# Mutations in a nanobody designed against FilI

The target was the methanogenesis regulatory histidine kinase FilI from Methanothrix harundinacea.

Target sequence: RDRLLSASAAASYSLLVNYDIDQIIIDVLQLLGEAVEADRAYIFENQTVDGEVLMSQRYEWTKGEVEPQINNPVLQSLPYHPDSSTFYEIISRGRPYVGLVKDLPESERAYLAPQGIVSILIVPIFVEDRLWGFIGFDDCHRERFWSNGEISVLQVAAGSIGGAFIR

Starting nanobody sequence, numbered sequentially: DVQLVESGGGLVQPGGSLRLSCAASGFTFSRYHMGWFRQAPGKEREFIGTISDSGGSTYYADSEKGRFTISRDNSKNTLYLQMNSLRPEDTAVYYCAASKQWTEFHEYDYWGQGTLVTVSS

Backbone model:
């Protein structure tokens, strides 16, 4: 079944031909989120304040009944906690950060568990070789396994998103 | 003193079945997701499938769909692989592995030494 491959191709094309970045990103999140059967898809942007890298949620798509987090103030200027978590180290090297929320360090569980997230997949977004932020996908209902095939296709999609932000 | 010890390998005829066991000690088995891998002579190690720490969810590589079943008994600290309809191409050393994260993309924390399965007439 090639739903995810087809969705990734459609997302990449839309990012290439359209100039309204905010609306296109939301459409892309819906397309990818539906294809991977996630409960939420979102994009965080990094910012550096006094030498500390912070992350802030900028875009979100939710599946119907799932509670949106776009207005959750906890998800704005949120530190990565590099002293107690490998999250930043992993994604800054270009690797996905993935697994069950219960398996993650407390620094991540503290803001992920209250959102109802059971399983999470994070794929980094690079712009001009700099970790700009990331795209993420939540399963809020089950202990979901994220296969290497799914992750690889979403890594390509993240690259297309990074390319669109250059413009 | 972490140990993962596979057993149950051996010689089996094509079309036969085998059940492999992986006995775990030295860590809290019920907090780890478990996986099965195999390596045929001259080939790279191949992922077979994985089972969540509670045993509530499983995932199998597409090449193994329908013939192999992974299960676990957390009260006995044991992981199982039931293999049916075996073919000569299934000849390999079979390994169990344990991980705190549940995905095939990452490094497993602990590995067994393997058990040989030979499928031949």
């Amino acid at each position: 079944r090639d739903r995810l491959l087809s969705a990734s191709a459609a997302a990449s094309y839309s990012l290439l031909v359209n100039y309204d970045i905010d609306q296109i990103i939301i459409d892309v999140l819906q397309l990818l989120g539906e294809a991977v059967e996630a409960d939420r898809a979102y994009i965080f942007e990094n910012q550096t304040v006094d030498g500390e890298v912070l992350m802030s949620q900028r875009y979100e798509w939710t599946k119907g009944e799932v509670e949106p987090q776009i207005n959750n103030p906890v998800l704005q200027s949120l530190p990565y906690h590099p002293d107690s978590s490998t999250f930043y180290e992993i994604i800054s090297r270009g690797r996905p950060y993935v697994g069950l929320v219960k398996d993650l360090p407390e620094s991540e569980r503290a803001y992920l568990a209250p959102q109802g997230i059971v399983s999470i997949l994070i794929v980094p977004i690079f712009v001009e070789d700099r970790l700009w932020g990331f795209i993420g996908f939540d399963d809020c209902h089950r202990e979901r396994f994220w296969s290497n095939g799914e992750i690889s296709v979403l890594q390509v999609a993240a690259g297309s998103i990074g390319g669109a932000f250059i413009r | 003193d972490v140990q993962l010890v596979e057993s149950g390998g051996g010689l089996v005829q094509p079309g036969g079945s085998l059940r492999l066991s992986c006995a775990a000690s030295g860590f809290t088995f019920s907090r780890y997701h478990m996986g099965w891998f195999r390596q045929a002579p001259g080939k790279e190690r191949e992922f077979i499938g994985t089972i969540s720490d509670s045993g509530g969810s499983t995932y199998y590589a597409d090449s193994e769909k329908g013939r192999f079943t992974i299960s676990r008994d957390n009260s006995k600290n044991t992981l199982y692989l039931q293999m049916n309809s075996l073919r000569p191409e299934d000849t390999a050393v079979y390994y169990c592995a344990a991980s705190k994260q549940w995905t095939e993309f990452h490094e497993y924390d602990y590995w067994g030494q393997g058990t040989l399965v030979t499928v031949s007439s």

Every structure and outcome here comes from computed predictions, not from measurement.

## Design 1: T50G and W102I

The T50G/W102I variant was predicted to engage the target far less strongly than the incumbent, the starting nanobody. Binder T50, in CDR2, had rested against target F145, while W102, in CDR3, had covered target L100, E143, R144 and F145.

The variant could not be placed reliably, so its contacts were unknown. Shrinking both side chains may have stripped away the packing around target F145, but neither mutation could be blamed alone.

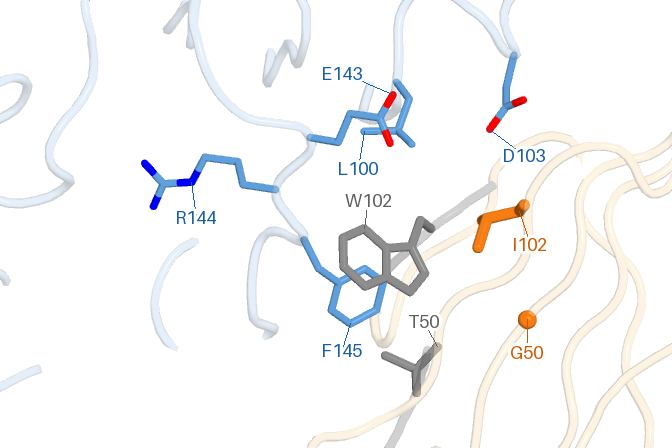
W102I and T50G are shown with target L100, D103, E143, R144 and F145, with old side chains gray, new ones orange and target residues blue. These views use one predicted model apiece and draw its polar contacts as dashes; a bond that most other predictions lack is treated as absent in the text.

## Design 2: D53W and S57T

For D53W with S57T, the computed verdict was severely detrimental. Both positions lay in CDR2. Binder D53 had formed a salt bridge with target K102, despite sitting near the target's acidic D103 and E143. Binder S57 had only grazed E143.

No trustworthy pose emerged. Replacing a charge partner with a bulky, neutral ring was a plausible cause, although the threonine might have contributed.

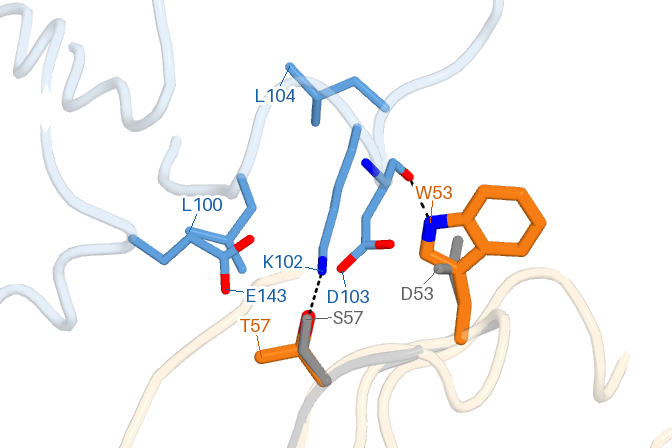
D53W and S57T are shown with target L100, K102, D103, L104 and E143, the old binder laid onto the new pose.

## Design 3: T50D and E104N

My read on T50D with E104N was a probable large loss in predicted affinity. Binder T50 and the CDR3 residue E104 had both touched target F145. E104 had also lain against target N148 and hydrogen-bonded to its backbone.

The new placement was too uncertain to interpret. A carboxylate beside an aromatic ring could have been costly, as could a neutral amide in place of a charged hydrogen-bond acceptor. The starting nanobody remained the incumbent.

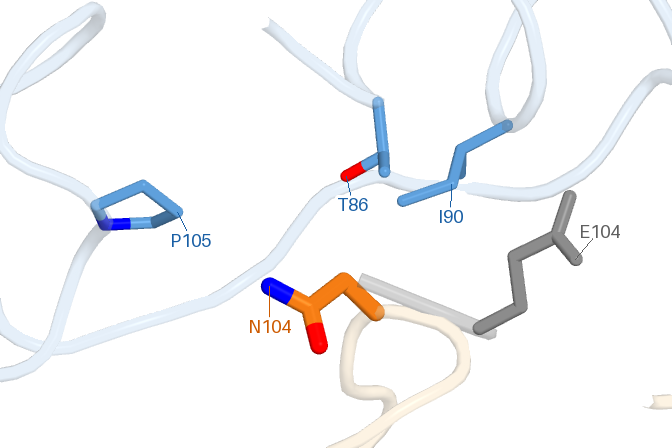
E104N is shown with target T86, I90 and P105, the old binder laid onto the new pose.

## Design 4: T50A and Q101F

Judged against the incumbent, the T50A/Q101F variant's modelled hold was firmer. Binder A50 still touched target F145. In CDR3, Q101 had brushed target V98 and D103, whereas F101 brushed only V98.

Elsewhere in the binder, framework F47 now met target F145, S57 hydrogen-bonded to target E143, and W102 bonded to that residue's backbone. Binder D53 was no longer close to E143's like charge, though F105 lost its packing against target N148. Alanine may have let its neighbors settle more closely, but the two mutations were not tested separately. Both were carried forward.

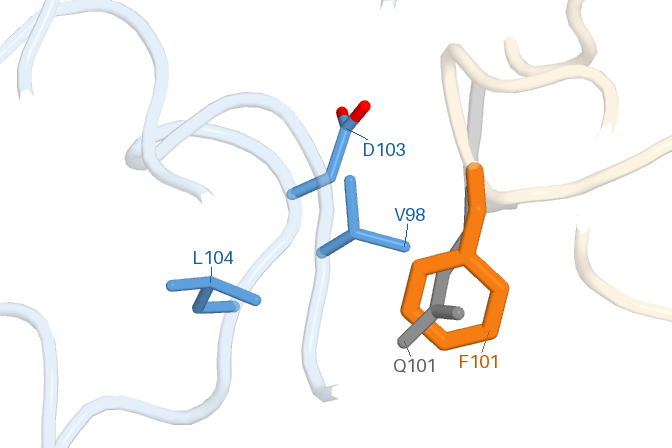
Q101F is shown with target V98, D103 and L104.

## Design 5: H106W

The H106W variant was predicted to associate about as readily as the incumbent. Binder H106, in CDR3, had hydrogen-bonded to target R95. Tryptophan instead lay against target I90, R95 and V98 and bonded to the V98 backbone, while binder F101 reached target L104.

The broader contact brought no clear benefit, perhaps because it only repaid the lost bond to R95. Histidine stayed.

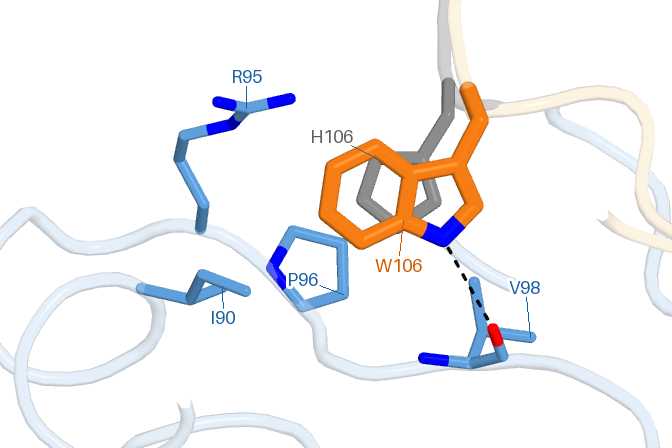
H106W is shown with target I90, R95, P96 and V98.

## Design 6: S52N

The S52N variant was predicted to engage the target about as strongly as the incumbent did. Binder S52, in CDR2, had scarcely reached target E143, and the longer asparagine hydrogen-bonded to it. However, binder S57 lost its own bond to E143, suggesting a simple exchange of donors.

Binder H33 gained packing against target D103, but like charges also drew together: binder D53 with target E143, and binder K65 with target R1. The mutation was not kept.

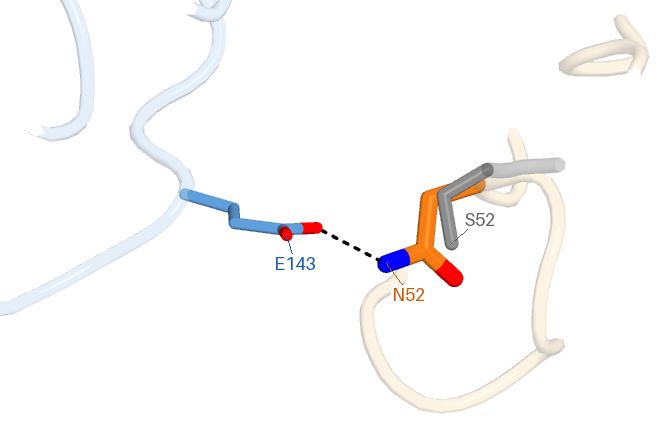
S52N is shown with target E143.

## Design 7: H106Y

For H106Y, the computed verdict was beneficial. In place of histidine's hydrogen bond to target R95, tyrosine rested against R95 and V98 and bonded to the backbone at target P96 and V98. A bond between the backbones of binder E104 and target W146 was lost.

Tyrosine's hydroxyl can both donate and accept hydrogen bonds, whereas tryptophan's ring nitrogen only donates. That difference may explain why tyrosine better suited this stretch of backbone, where a loop entered a strand. H106Y joined the incumbent.

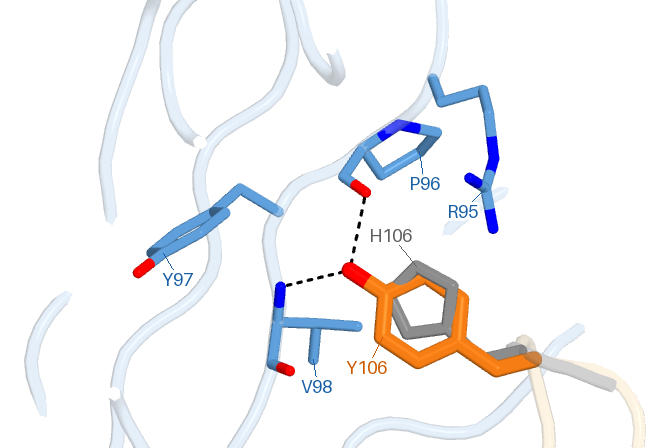
H106Y is shown with target R95, P96, Y97 and V98.

## Design 8: W102F

My read on W102F was probably no real difference in predicted affinity. Phenylalanine preserved the packing against target L100, E143 and F145 and added R144, but could not supply tryptophan's hydrogen bond to the E143 backbone.

Binder S57 switched its bond from the side chain of E143 to its backbone, possibly compensating, while binder D53 came near E143's like charge. An aromatic ring appeared sufficient here. The incumbent retained tryptophan.

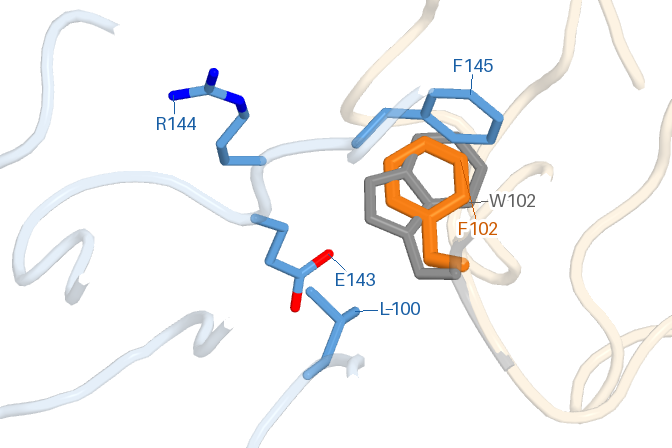
W102F is shown with target L100, E143, R144 and F145.

## Design 9: E104L

Against the incumbent, the E104L variant's modelled hold was far looser. Binder E104 had fitted against target F145, S147 and N148, hydrogen-bonding to both the backbone and side chain of N148. The leucine variant had no dependable pose.

Target N148 lay where a loop entered a helix, a setting in which free backbone NH groups often favor a carboxylate. Leucine's side chain cannot accept hydrogen bonds, which probably accounted for the loss.

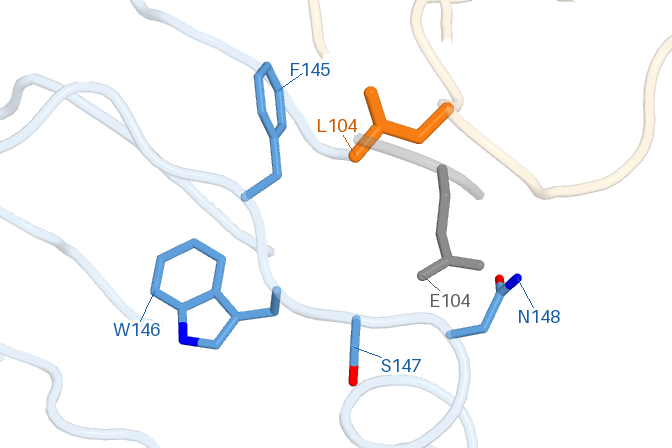
E104L is shown with target F145, W146, S147 and N148.

## Design 10: H33Y

The H33Y variant was predicted to associate less readily than the incumbent. Binder H33, in CDR1, had hydrogen-bonded to target D103. Tyrosine did likewise and added packing against target L100 and D103.

Binder E104 regained its backbone bond to target W146, and binder D53 moved clear of D103, but S57 lost its bond to target E143. These mostly favorable changes did not explain the result. Histidine was retained.

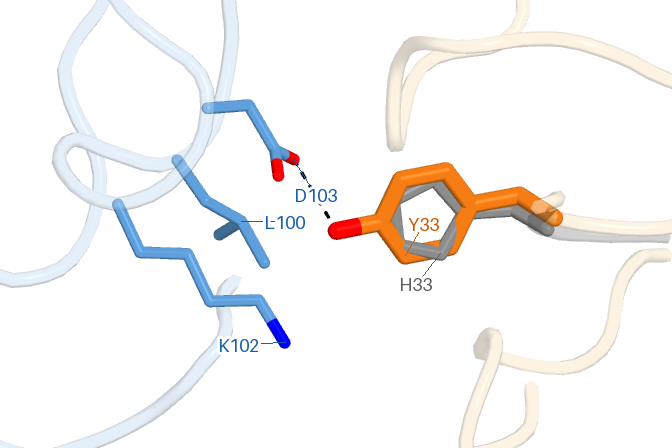
H33Y is shown with target L100, K102 and D103.

## Design 11: E104D

The E104D variant was predicted to engage the target more strongly than the incumbent did. Aspartate kept the packing against target F145, S147 and N148 and the bond to the N148 backbone, giving up the bond to its side chain. Binder F105 regained contact with N148, while W102 lost packing against target E143.

The shorter acid may have drawn CDR3 closer to the helix, with less flexibility to surrender on binding. E104D was carried forward.

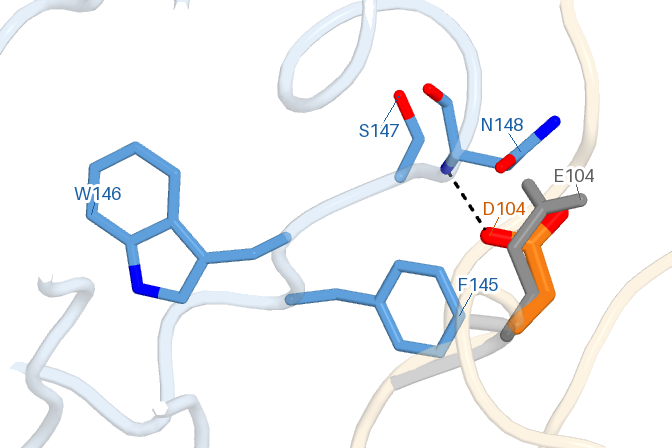
E104D is shown with target F145, W146, S147 and N148.

## Design 12: Y106V

For Y106V, the computed verdict was detrimental. Binder Y106 had leaned on target V98 and bonded to the backbone at P96 and V98. Valine, short and nonpolar, merely skimmed target R95 and V98.

Binder A50 also lost contact with target F145, and D53 approached target E143. Gains elsewhere, including a salt bridge from binder D62 to target R1, did not compensate. Tyrosine stayed, its reach and hydroxyl apparently important.

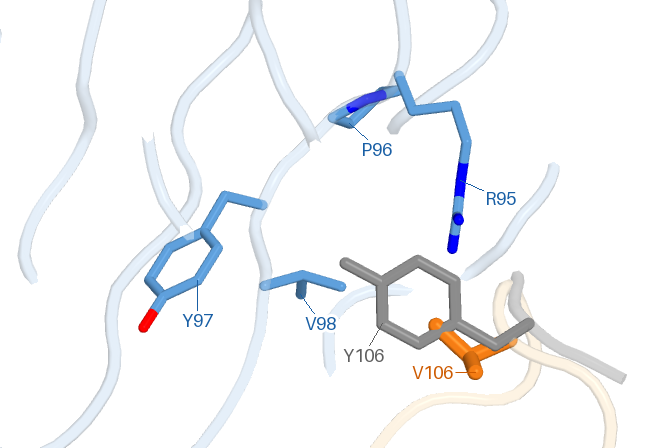
Y106V is shown with target R95, P96, Y97 and V98.

## Design 13: D104W

My read on D104W was a probable steep fall in predicted affinity. Binder D104 had nestled against target F145, S147 and N148 while bonding to the N148 backbone. With tryptophan, the binder had no reliable placement.

As with leucine, loss of the acceptor was a likely cause, perhaps compounded by bulk. Aspartate remained.

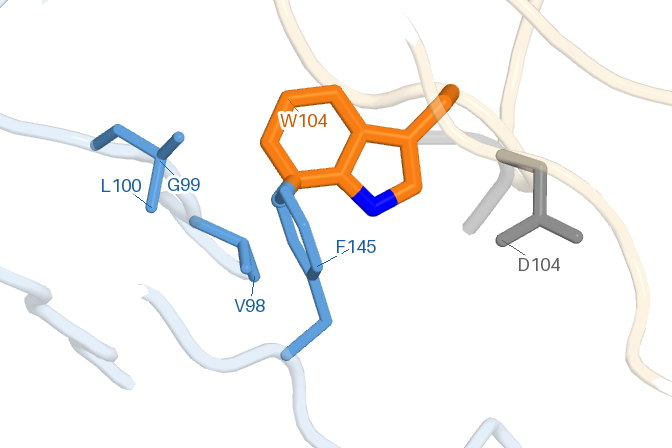
D104W is shown with target V98, G99, L100 and F145, the old binder laid onto the new pose.

## Design 14: S52N

Judged against an incumbent that now carried Y106 and D104, the S52N variant's modelled hold was looser. Asparagine again turned serine's glancing contact with target E143 into a hydrogen bond, while binder S57 lost its bond and D53 neared that same acid.

This time binder A50 also parted from target F145, although W102 gained packing against target R144. The disturbance at F145 may explain why a previously neutral mutation was costly in this background. It was not kept.

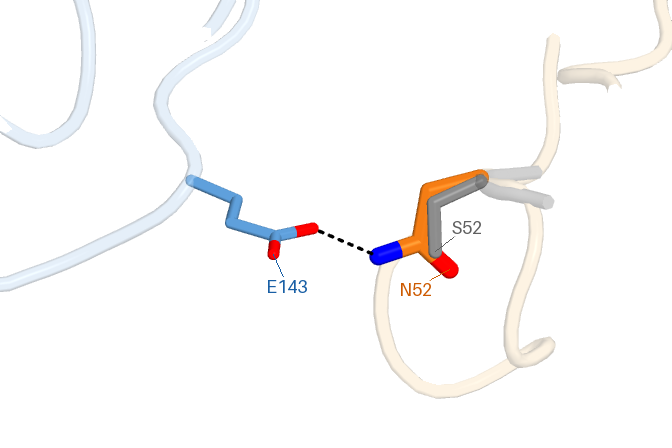
S52N is shown with target E143.

## The final design: T50A, Q101F, E104D and H106Y

Design 11 was the best overall. Its interface was predicted with confidence and ranked far above that of the starting nanobody.

Final sequence: DVQLVESGGGLVQPGGSLRLSCAASGFTFSRYHMGWFRQAPGKEREFIGAISDSGGSTYYADSEKGRFTISRDNSKNTLYLQMNSLRPEDTAVYYCAASKFWTDFYEYDYWGQGTLVTVSS

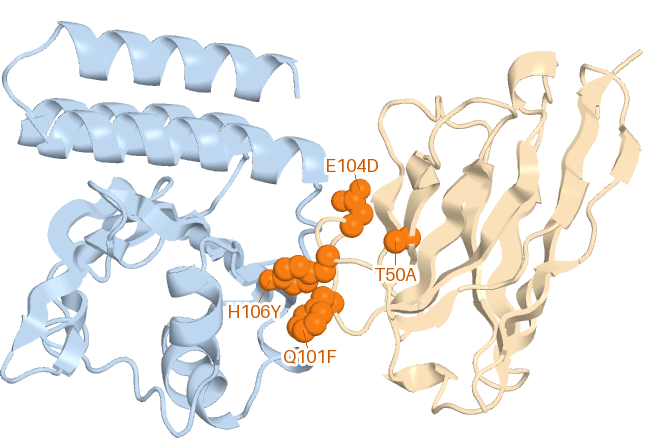
The final complex is shown with the target pale blue, the binder pale orange and the side chains that differ from the start as orange spheres.

## What this target wants from a binder

The predictions favored an interface led by CDR3 and anchored on the target's backbone. Binder position 104 called for an acid, preferably aspartate, at target N148. Position 106 did best with tyrosine reaching target P96 and V98, and position 102 accepted either tryptophan or phenylalanine against target L100 and F145. Binder T103 bonded to the backbone of target W146, and F105 lay against target P96, N148, I151 and Q155, though neither was varied.

Around this core, the favored arrangement enclosed target F145 with binder F47, A50 and Y59. It also kept binder H33 paired with target D103, D53 with K102, and S57 with E143. The benefit of A50 could not be separated from that of F101.

The predictions argued against hydrophobic side chains at binder position 104, valine at 106 and tyrosine at 33, while asparagine at 52 was neutral at best. T50G/W102I, D53W/S57T and T50D/E104N were strongly disfavored as pairs. Additional contacts alone did not ensure higher predicted affinity.